# Light- and heavy-chain edits against a TM2 domain-containing protein

The target was a TM2 domain-containing protein from *Persicobacter*; the sequence used may be a single domain of it. The binder was an antibody Fv, a heavy and a light variable domain. No experiment stands behind this page: the structures and the effects on binding were all computed, not measured.

Target sequence: MSKALLATIAGEVSPGALAHCQHLSDEQATQVLTIFNQTKNSVVMGYLFLLLIFGAHYAYNGKWGVQIIYWITFAGFGIWGLIDIFRMSSIIKSYNDKQLAKAIISARALTH

Starting design: VH: QVQLTESGPGLVAPSQSLSITCTVSGFSLKDYNMHWVRQPPGKGLEWLVVIEKGDSTNYNSALKSRLSISKDNSKSQVFLKMNSLQTDDTAMYYCARALNEGYWGQGTTLTVSS VL: DIELTQSPATLSVTPGDSVSLSCRASQSLLLFLHWYQQKSHESPRLLIKYADQLVSGIPSRFSGSGSGTDFTLSINSVETEDFGMYFCQQESSYEFTFGGGTKLEIK

Predicted starting complex, target first:
């Protein structure tokens, strides 16, 4: 039952990422959902950082090294910024995959 | 305090069966996943099987038809059985507690030779 | 089946050098990748769990990084006791796979 609720986040992570939840108990699955929903990033906020906050969408996802290069190159003369409009979902999902993994690790530690 | 000790026959003829035992101490066997891993001489590590704390088992798919794992919680022992031994089954056999915790036995050598 | 490819197969260095060992997975492991060290005639020794968590008792010159399909073990200023084999190991599937290993040897 609680594992079925993990399907509600399938669109926020990469394909197949939820396979790592197969061995969770219902209690662990609930903890994963709680932690993940508190720590995830959203595609909408990613676009806001790209479009309204000087292309700061990499900083939003914790990638300060890439962010600095993005700014220094003026978004690759605009080309990099244009490409990121189309790949924002992938950028956000990469971050969210890490948050899912951390939530799983935390849930296992609490119920070991 | 945590200790794992493997014991087995050492030398076995081809086509025979292997039975090796992992005796543990310092923890309750019912609370942890237990693994068997082997290493042929001069080669890498090959995972064989896990028996989970809930008694579910999962086997390496390439060896599944020849492997069997069981445990006796009251004796603190985990048993590995392997049938139809061939010379390429010659290896060091290790038991380990939950592979992400780093508790391994010293291993027992199995030689399959006529 | 998840395959782990370690590179290079052999890495020859002088004590004091800093090195990086690579492990690439055939599909995403998220963070579920561990690193082991094995010296001759010894059992494997866990160094790093969950891609980047240093195990208690392991020197701080060891560190791990990566996620998904690409993982790196770094050794800052290699010491003479660090020579041996290094394996990555995944736990993201029903089967537990080890990489083929990287041999760290003295130049």
């Amino acid at each position: 039952m609680s594992k079925a609720l993990l399907a509600t986040i399938a669109g926020e992570v990469s394909p197949g990422a939820l396979a790592h939840c197969q061995h969770l108990s219902d209690e662990q699955a609930t903890q994963v959902l709680t932690i993940f929903n508190q720590t995830k990033n959203s595609v909408v906020m990613g676009y806001l950082f790209l479009l309204l906050i000087f292309g700061a969408h990499y900083a939003y996802n914790g990638k300060w090294g890439v962010q600095i290069i993005y700014w220094i190159t003026f978004a690759g003369f605009g080309i990099w910024g244009l490409i990121d409009i189309f790949r924002m979902s992938s950028i956000i999902k990469s971050y969210n995959d890490k948050q899912l993994a951390k939530a799983i690790i935390s849930a296992r530690a609490l119920t070991h | 305090q945590v200790q794992l000790t493997e014991s087995g026959p050492g030398l076995v003829a081809p086509s025979q069966s292997l039975s090796i035992t992992c005796t543990v101490s310092g923890f309750s066997l019912k609370d942890y996943n237990m693994h068997w891993v082997r290493q042929p001489p001069g080669k890498g590590l090959e995972w064989l099987v896990v028996i989970e704390k809930g008694d579910s088992t999962n086997y390496n798919s390439a060896l599944k038809s020849r492997l069997s794992i069981s445990k006796d919680n009251s004796k603190s022992q985990v048993f590995l059985k392997m049938n139809s031994l061939q010379t390429d089954d010659t290896a060091m056999y290790y038991c380990a507690r939950a592979l992400n915790e780093g508790y391994w036995g010293q291993g027992t050598t199995l030689t399959v030779s006529s | 089946d998840i395959e782990l490819t370690q590179s290079p197969a052999t890495l020859s260095v002088t004590p004091g050098d800093s090195v990086s060992l690579s492990c690439r997975a055939s599909q995403s492991l998220l963070l579920f990748l561990h690193w082991y060290q094995q010296k001759s005639h010894e059992s494997p020794r866990l160094l790093i769990k969950y891609a980047d968590q240093l195990v208690s008792g392991i020197p701080s010159r060891f560190s791990g990084s990566g996620s998904g399909t690409d993982f790196t073990l770094s050794i800052n200023s290699v010491e003479t006791e660090d020579f041996g084999m290094y394996f990555c190991q995944q736990e993201s599937s029903y089967e537990f796979t080890f990489g083929g290993g990287t041999k760290l040897e003295i130049k």

Residues are numbered sequentially along each chain as shown, not by an antibody numbering scheme.

The starting design sat against two helical stretches of the target. One ran near A17, A19, H20 and Q22, with H23 in the loop just after it. The other ran from D97 to R108, with H112 in the loop beyond. Every steady contact in the starting model came from the light chain. In its first CDR, L30 lay against the target's H20, D97 and A101, L31 against A101, K102 and I105, and F32 against H20, A101, I104 and I105. The backbone of light S28 hydrogen-bonded to H20. Light Y50 rested on I105, and light E91 formed a salt bridge with R108. Light S92 touched H20, light Y94 touched H23, and the framework residue S67 touched K98.

The best design so far is called the reference. Each trial was compared with it, and replaced it only if predicted to be better.

## 1. Trial 1: light L30H and L31I

Two neighbours in the first light-chain CDR were edited together, L30H and L31I. Computed binding went down sharply, and the starting design stayed the reference. The leucines had covered H20, D97, A101, K102 and I105 on the target, and the model could not place either replacement there with confidence. Histidine is more polar than leucine, which may have suited the greasy part of this surface poorly. Isoleucine is as hydrophobic as leucine but differently shaped. Since the edits came as a pair, the loss cannot be assigned to either one.

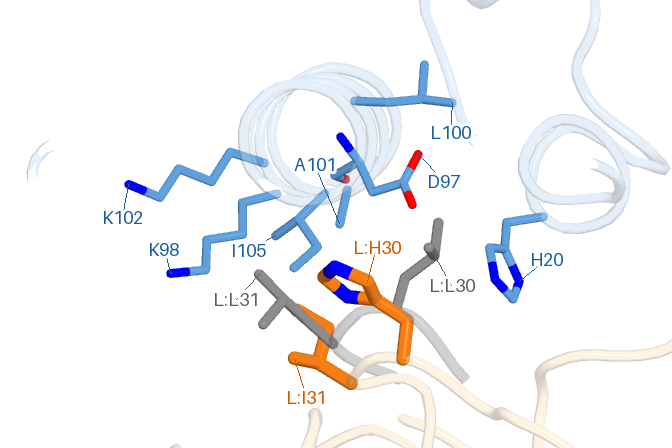
Close-up of light L30H and L31I, with the old side chains in gray, the new ones in orange and target residues including H20, D97, A101, K102 and I105 in blue. Here and below, any dashes link polar atoms that lie close in one sampled model; only those that persist from model to model count as bonds in the text.

## 2. Trial 2: light F32T

The next edit was a single one, F32T, also in the first light-chain CDR. The variant was far inferior to the reference by the score and was not carried forward. F32 had been in contact with H20, A101, I104 and I105, spanning both helical stretches of the target. For T32 no reliable placement emerged. The likely reason is size: threonine is much smaller than phenylalanine and has no aromatic ring, so it could not fill the same space.

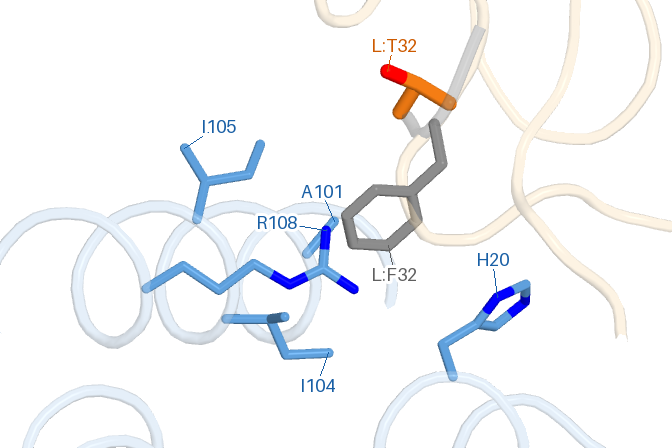
Close-up of light F32T, the variant laid onto the earlier design's pose, with target residues H20, A101, I104, I105 and R108.

## 3. Trial 3: light S28Q and S92H

This trial joined S28Q in the first light-chain CDR to S92H in the third. Computed binding stayed about level, so the reference did not change. The model did show new polar contacts. Q28 kept the backbone hydrogen bond to the target's H20 and added one to S14, while H92 still lay against H20 and now hydrogen-bonded to it as well. The backbone of heavy D31 also gained a hydrogen bond to H112. The contacts do not explain why these additions brought no predicted gain; perhaps the cost of drying polar groups offset them.

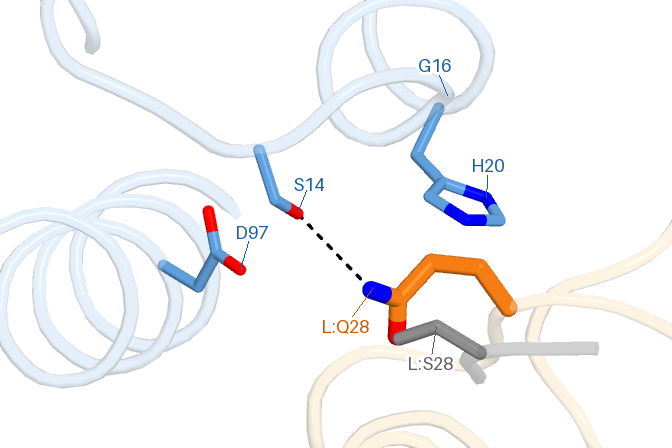
Close-up of light S28Q, with target residues S14, G16, H20 and D97.

## 4. Trial 4: light E91Y

E91Y replaced an acidic residue in the third light-chain CDR with an aromatic one. It was predicted to bind more weakly, and the reference was kept. E91 had held the target's R108 in a salt bridge, whereas Y91 made only marginal contact with R108 and H20. Nearby, light Y94 lost its contact with H23. The plain reading is one of charge: tyrosine is neutral and could not replace glutamate as a partner for arginine.

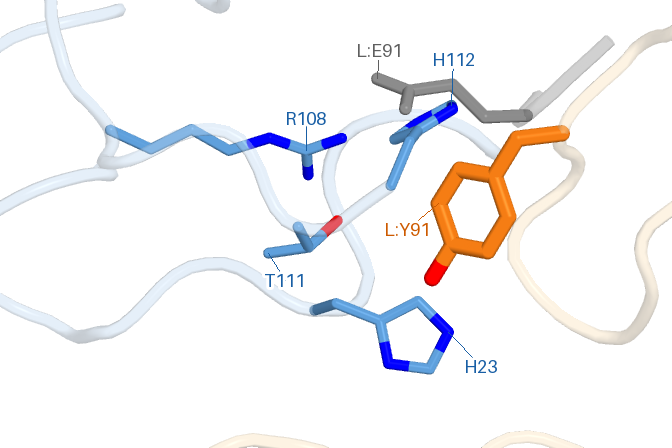
Close-up of light E91Y, with target residues H23, R108, T111 and H112.

## 5. Trial 5: heavy E52R and light S93A

One edit fell in each chain: E52R in the second heavy-chain CDR and S93A in the third light-chain CDR. Together they were superior to the reference by the score, and this design became the new reference. Neither original residue had made a steady contact. In the new model, heavy R52 lay against the target's H23 and hydrogen-bonded to it. Light A93 nestled against A19 and Q22, and its backbone hydrogen-bonded to H23. Light Y50 also gained a hydrogen bond to R108, while light Y94 let go of H23. Arginine's longer side chain may have helped the heavy chain reach the target, and alanine, less polar than serine, may have suited A19. The trial does not show how much each edit contributed.

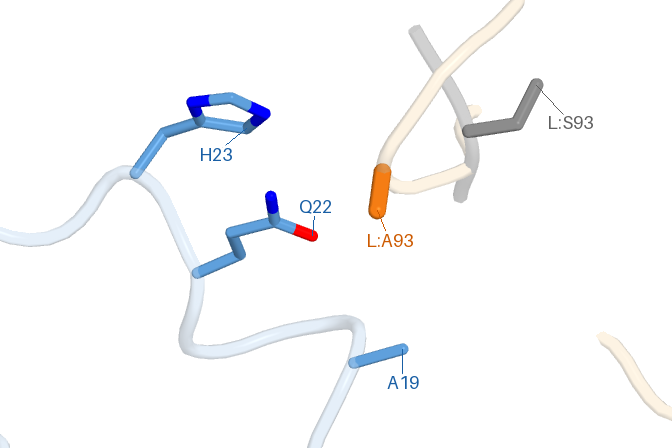
Close-up of light S93A, with target residues A19, Q22 and H23.

## 6. Trial 6: light L31Y and A93G

L31Y was tried with A93G, the second altering a residue introduced in the previous trial. This pair was expected to be a much weaker binder than the reference, which stood. Y31 still touched K98 and A101 and picked up D97, but it gave up I105. G93 was left with only a slight touch on H23, having lost A19, Q22 and the backbone hydrogen bond.

The changes spread further. Heavy R52 came away from H23, and light Y50 lost its hydrogen bond to R108. There were gains too: a salt bridge between light D52 and the target's K98, a backbone hydrogen bond from light S28 to H20, and contact between light L30 and L100. They evidently did not make up the difference in the score. Tyrosine's extra bulk may have disturbed the fit, and glycine has no side chain with which to cover A19, but the pair leaves those two effects entangled.

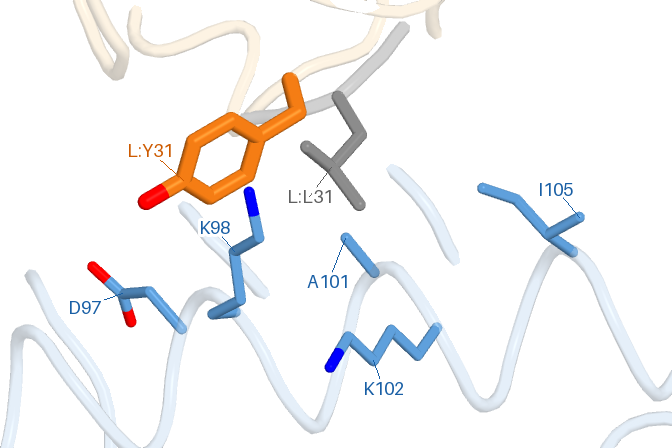
Close-up of light L31Y, with target residues D97, K98, A101, K102 and I105.

## 7. Trial 7: light S92T

S92T was a small, single edit in the third light-chain CDR, adding one methyl group to a polar side chain. Computed binding went down, and the reference remained in place. Neither S92 nor T92 made a steady contact with the target in these models, and no other contact was seen to change. The contacts therefore offer no explanation for the drop.

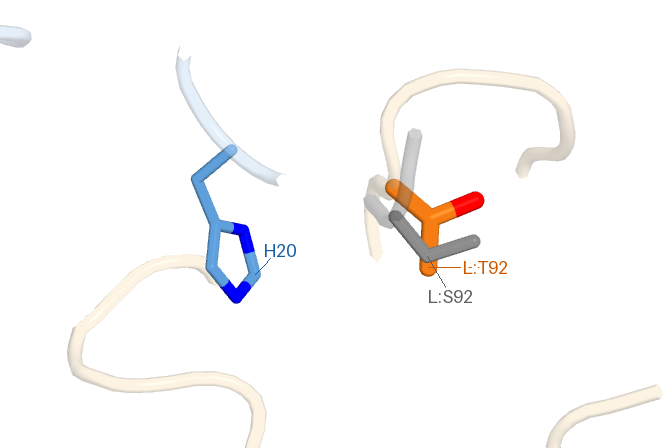
Close-up of light S92T, with target residue H20.

## 8. Trial 8: heavy K53E

K53E reversed the charge of a residue in the second heavy-chain CDR. By the score it was neither better nor worse than the reference to any clear degree, and it was not carried forward. K53 had only grazed the target's Q28 and H112, and E53 made no steady contact. Light Y50 lost its hydrogen bond to R108 in the new model, again without a clear change in the score. The simplest inference is that a side chain so loosely engaged contributed little, whatever its charge.

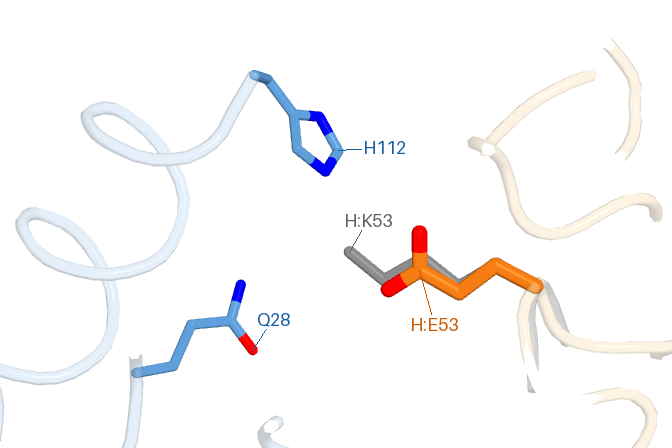
Close-up of heavy K53E, with target residues Q28 and H112.

## 9. Trial 9: light S92E

Position 92 of the light chain was edited again, this time alone, as S92E. The variant was predicted to bind far more weakly, and the reference was unchanged. S92 had no steady contact in the reference, and E92 only skimmed A19 and H20. Heavy Y32 did settle against H112, but this did not rescue the score. A likely reason is the negative charge, placed beside the target without any salt bridge to pay for it.

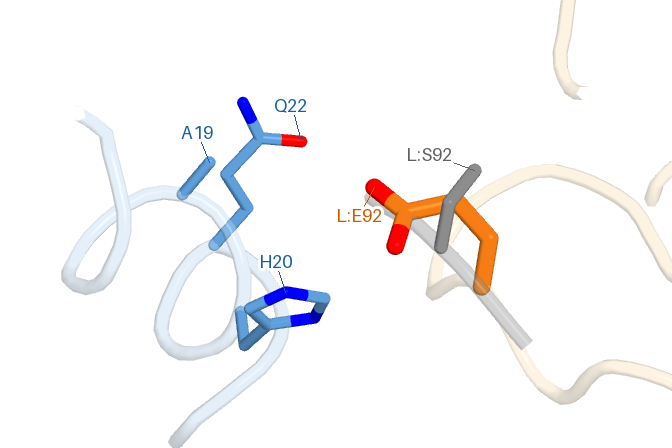
Close-up of light S92E, with target residues A19, H20 and Q22.

## 10. Trial 10: heavy S56Q and light F32I

S56Q in the second heavy-chain CDR was paired with F32I in the first light-chain CDR. Computed binding fell a long way, and the reference was retained. Heavy S56 had made only a faint contact with H23, while light F32 still bridged H20, A101, I104 and I105. Neither new residue could be placed with confidence. Isoleucine is hydrophobic but smaller than phenylalanine and not aromatic, so it may have left part of that surface uncovered. The heavy-chain edit could also have played a part.

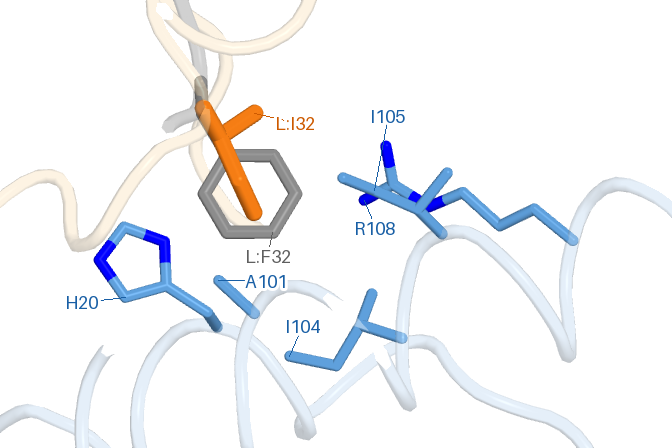
Close-up of light F32I, with target residues H20, A101, I104, I105 and R108.

## 11. Trial 11: light L31Q and S92Q

Two light-chain residues were changed to glutamine, L31Q and S92Q. The result was far inferior by the score, and the reference held. L31 had been packed against K98, A101 and I105 on the target, while S92 had no steady contact. The model gave no dependable position for either glutamine. Glutamine's polar side chain is a poor substitute for leucine beside A101 and I105, which may account for some of the loss, though the share due to S92Q is unknown.

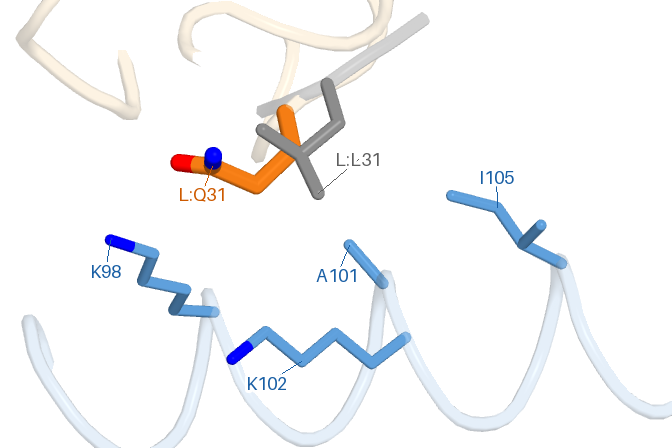
Close-up of light L31Q, with target residues K98, A101, K102 and I105.

## 12. Trial 12: light L30I

L30I was a single edit between two hydrophobic residues of equal size. It was predicted to bind more tightly, and the design carrying it became the new reference. L30 had lain against H20, D97 and A101. I30 kept D97 and A101, gave up H20, and reached A17 and K98 instead. Heavy Y32 gained contact with H112. Against that, heavy R52 lost its hydrogen bond to H23 and light F32 lost its contact with I105. Because leucine and isoleucine differ only in shape, the predicted gain probably reflects a better fit of the branched side chain between A17 and A101.

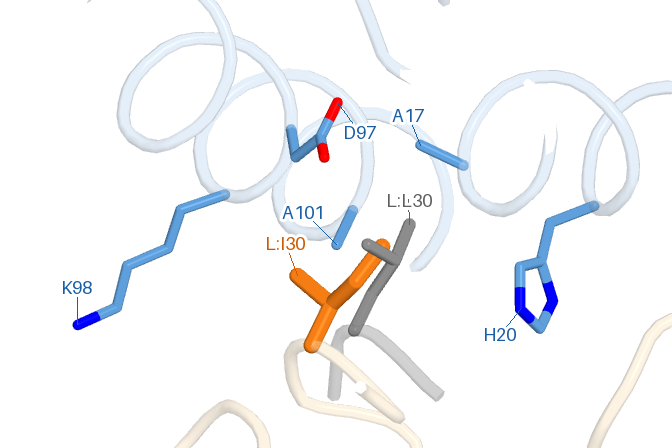
Close-up of light L30I, with target residues A17, H20, D97, K98 and A101.

## 13. Trial 13: heavy K53E and light L29V

K53E returned on the new background, now alongside L29V in the first light-chain CDR. Predicted binding was about the same, and the reference stayed. This time K53 had more to lose, since its side chain hydrogen-bonded to the backbone of the target's H112; E53 made no steady contact. Light position 29 touched nothing steadily before or after. Light Y94 moved from Q22, where it had both packed and hydrogen-bonded, to A19. The level score suggests that the K53 hydrogen bond was worth little in the model, unless L29V masked a small cost.

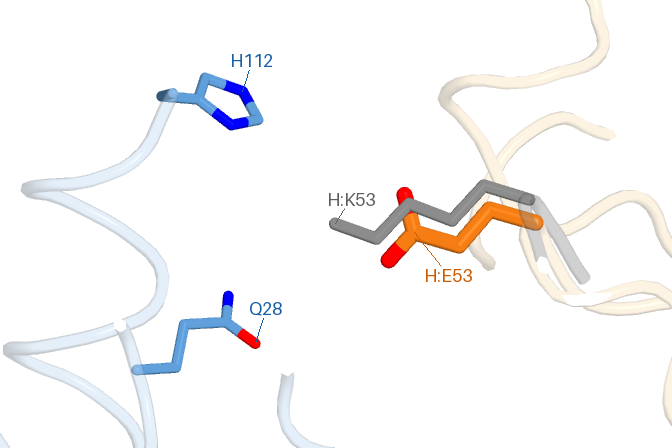
Close-up of heavy K53E, with target residues Q28 and H112.

## 14. Trial 14: heavy K30R and light S92T

K30R in the first heavy-chain CDR was combined with a second test of light S92T. No clear difference from the reference was predicted, so nothing was carried forward. Heavy position 30 made no steady contact with either side chain, and both S92 and T92 brushed only lightly against H20. K30R also kept the positive charge, so little change was to be expected from it. The contacts do not show why S92T cost something in its earlier trial but not here; the background and the accompanying edit both differed.

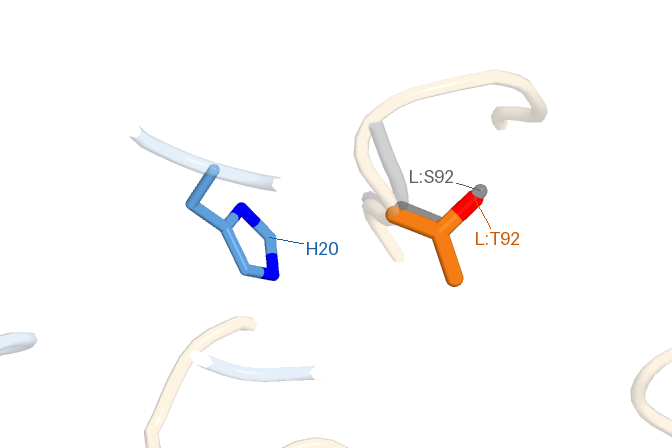
Close-up of light S92T, with target residue H20.

## 15. Trial 15: light L29V and E95Q

L29V came back with E95Q, which removed a negative charge from the third light-chain CDR. The two designs were level by the score, and the reference was left as it was. Neither position had a steady contact with the target before or after the edits. That distance probably explains the flat result.

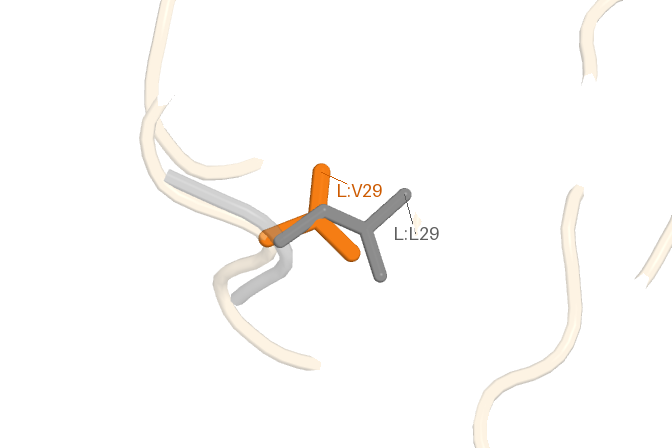
Close-up of light L29V, where no target residue is close enough to be drawn.

## The overall best design

The best design was the one from trial 12, carrying heavy E52R with light S93A and L30I. It was predicted to bind far more tightly than the starting design, though the model's confidence in its interface was only moderate.

Final design: VH: QVQLTESGPGLVAPSQSLSITCTVSGFSLKDYNMHWVRQPPGKGLEWLVVIRKGDSTNYNSALKSRLSISKDNSKSQVFLKMNSLQTDDTAMYYCARALNEGYWGQGTTLTVSS VL: DIELTQSPATLSVTPGDSVSLSCRASQSLILFLHWYQQKSHESPRLLIKYADQLVSGIPSRFSGSGSGTDFTLSINSVETEDFGMYFCQQESAYEFTFGGGTKLEIK

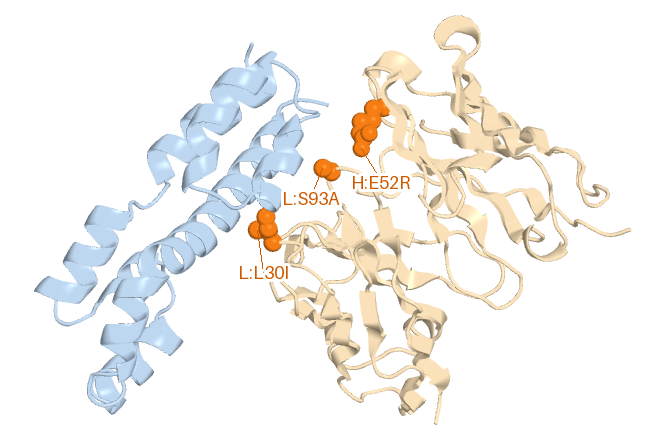
The whole final complex, with the target in pale blue, the binder in pale orange and the side chains that differ from the start as orange spheres.

## What this target wants from a binder

The predictions favored a hydrophobic light-chain ridge at positions 30 to 32, set against A17, H20, A101 and I105. At 30, isoleucine was preferred to leucine in a clean single edit. At 31, leucine was never bettered: isoleucine, tyrosine and glutamine all came with large predicted losses, but always beside another edit. At 32, phenylalanine looked hard to replace. Threonine failed by the score on its own, and isoleucine did so in a pair, which points to a large aromatic side chain.

Around that ridge, the model favored an acidic residue at light 91 to meet the target's R108; neutral tyrosine scored worse. A small alanine at light 93 and an arginine at heavy 52 were favored together, near A19 and H23, and their separate worth is unknown. Glycine at 93 appeared only in a poor pair.

Light 92 is best left as serine. Glutamate there was strongly disfavored, threonine gave mixed results, and histidine was tolerated alongside S28Q. Heavy 53 accepted either charge, and edits at light 29 and 95 and heavy 30 changed little, so these positions offer freedom rather than predicted affinity. Above all, the predictions advise against shrinking the aromatic at light 32, adding a negative charge at light 92, or giving up the acid that faces R108.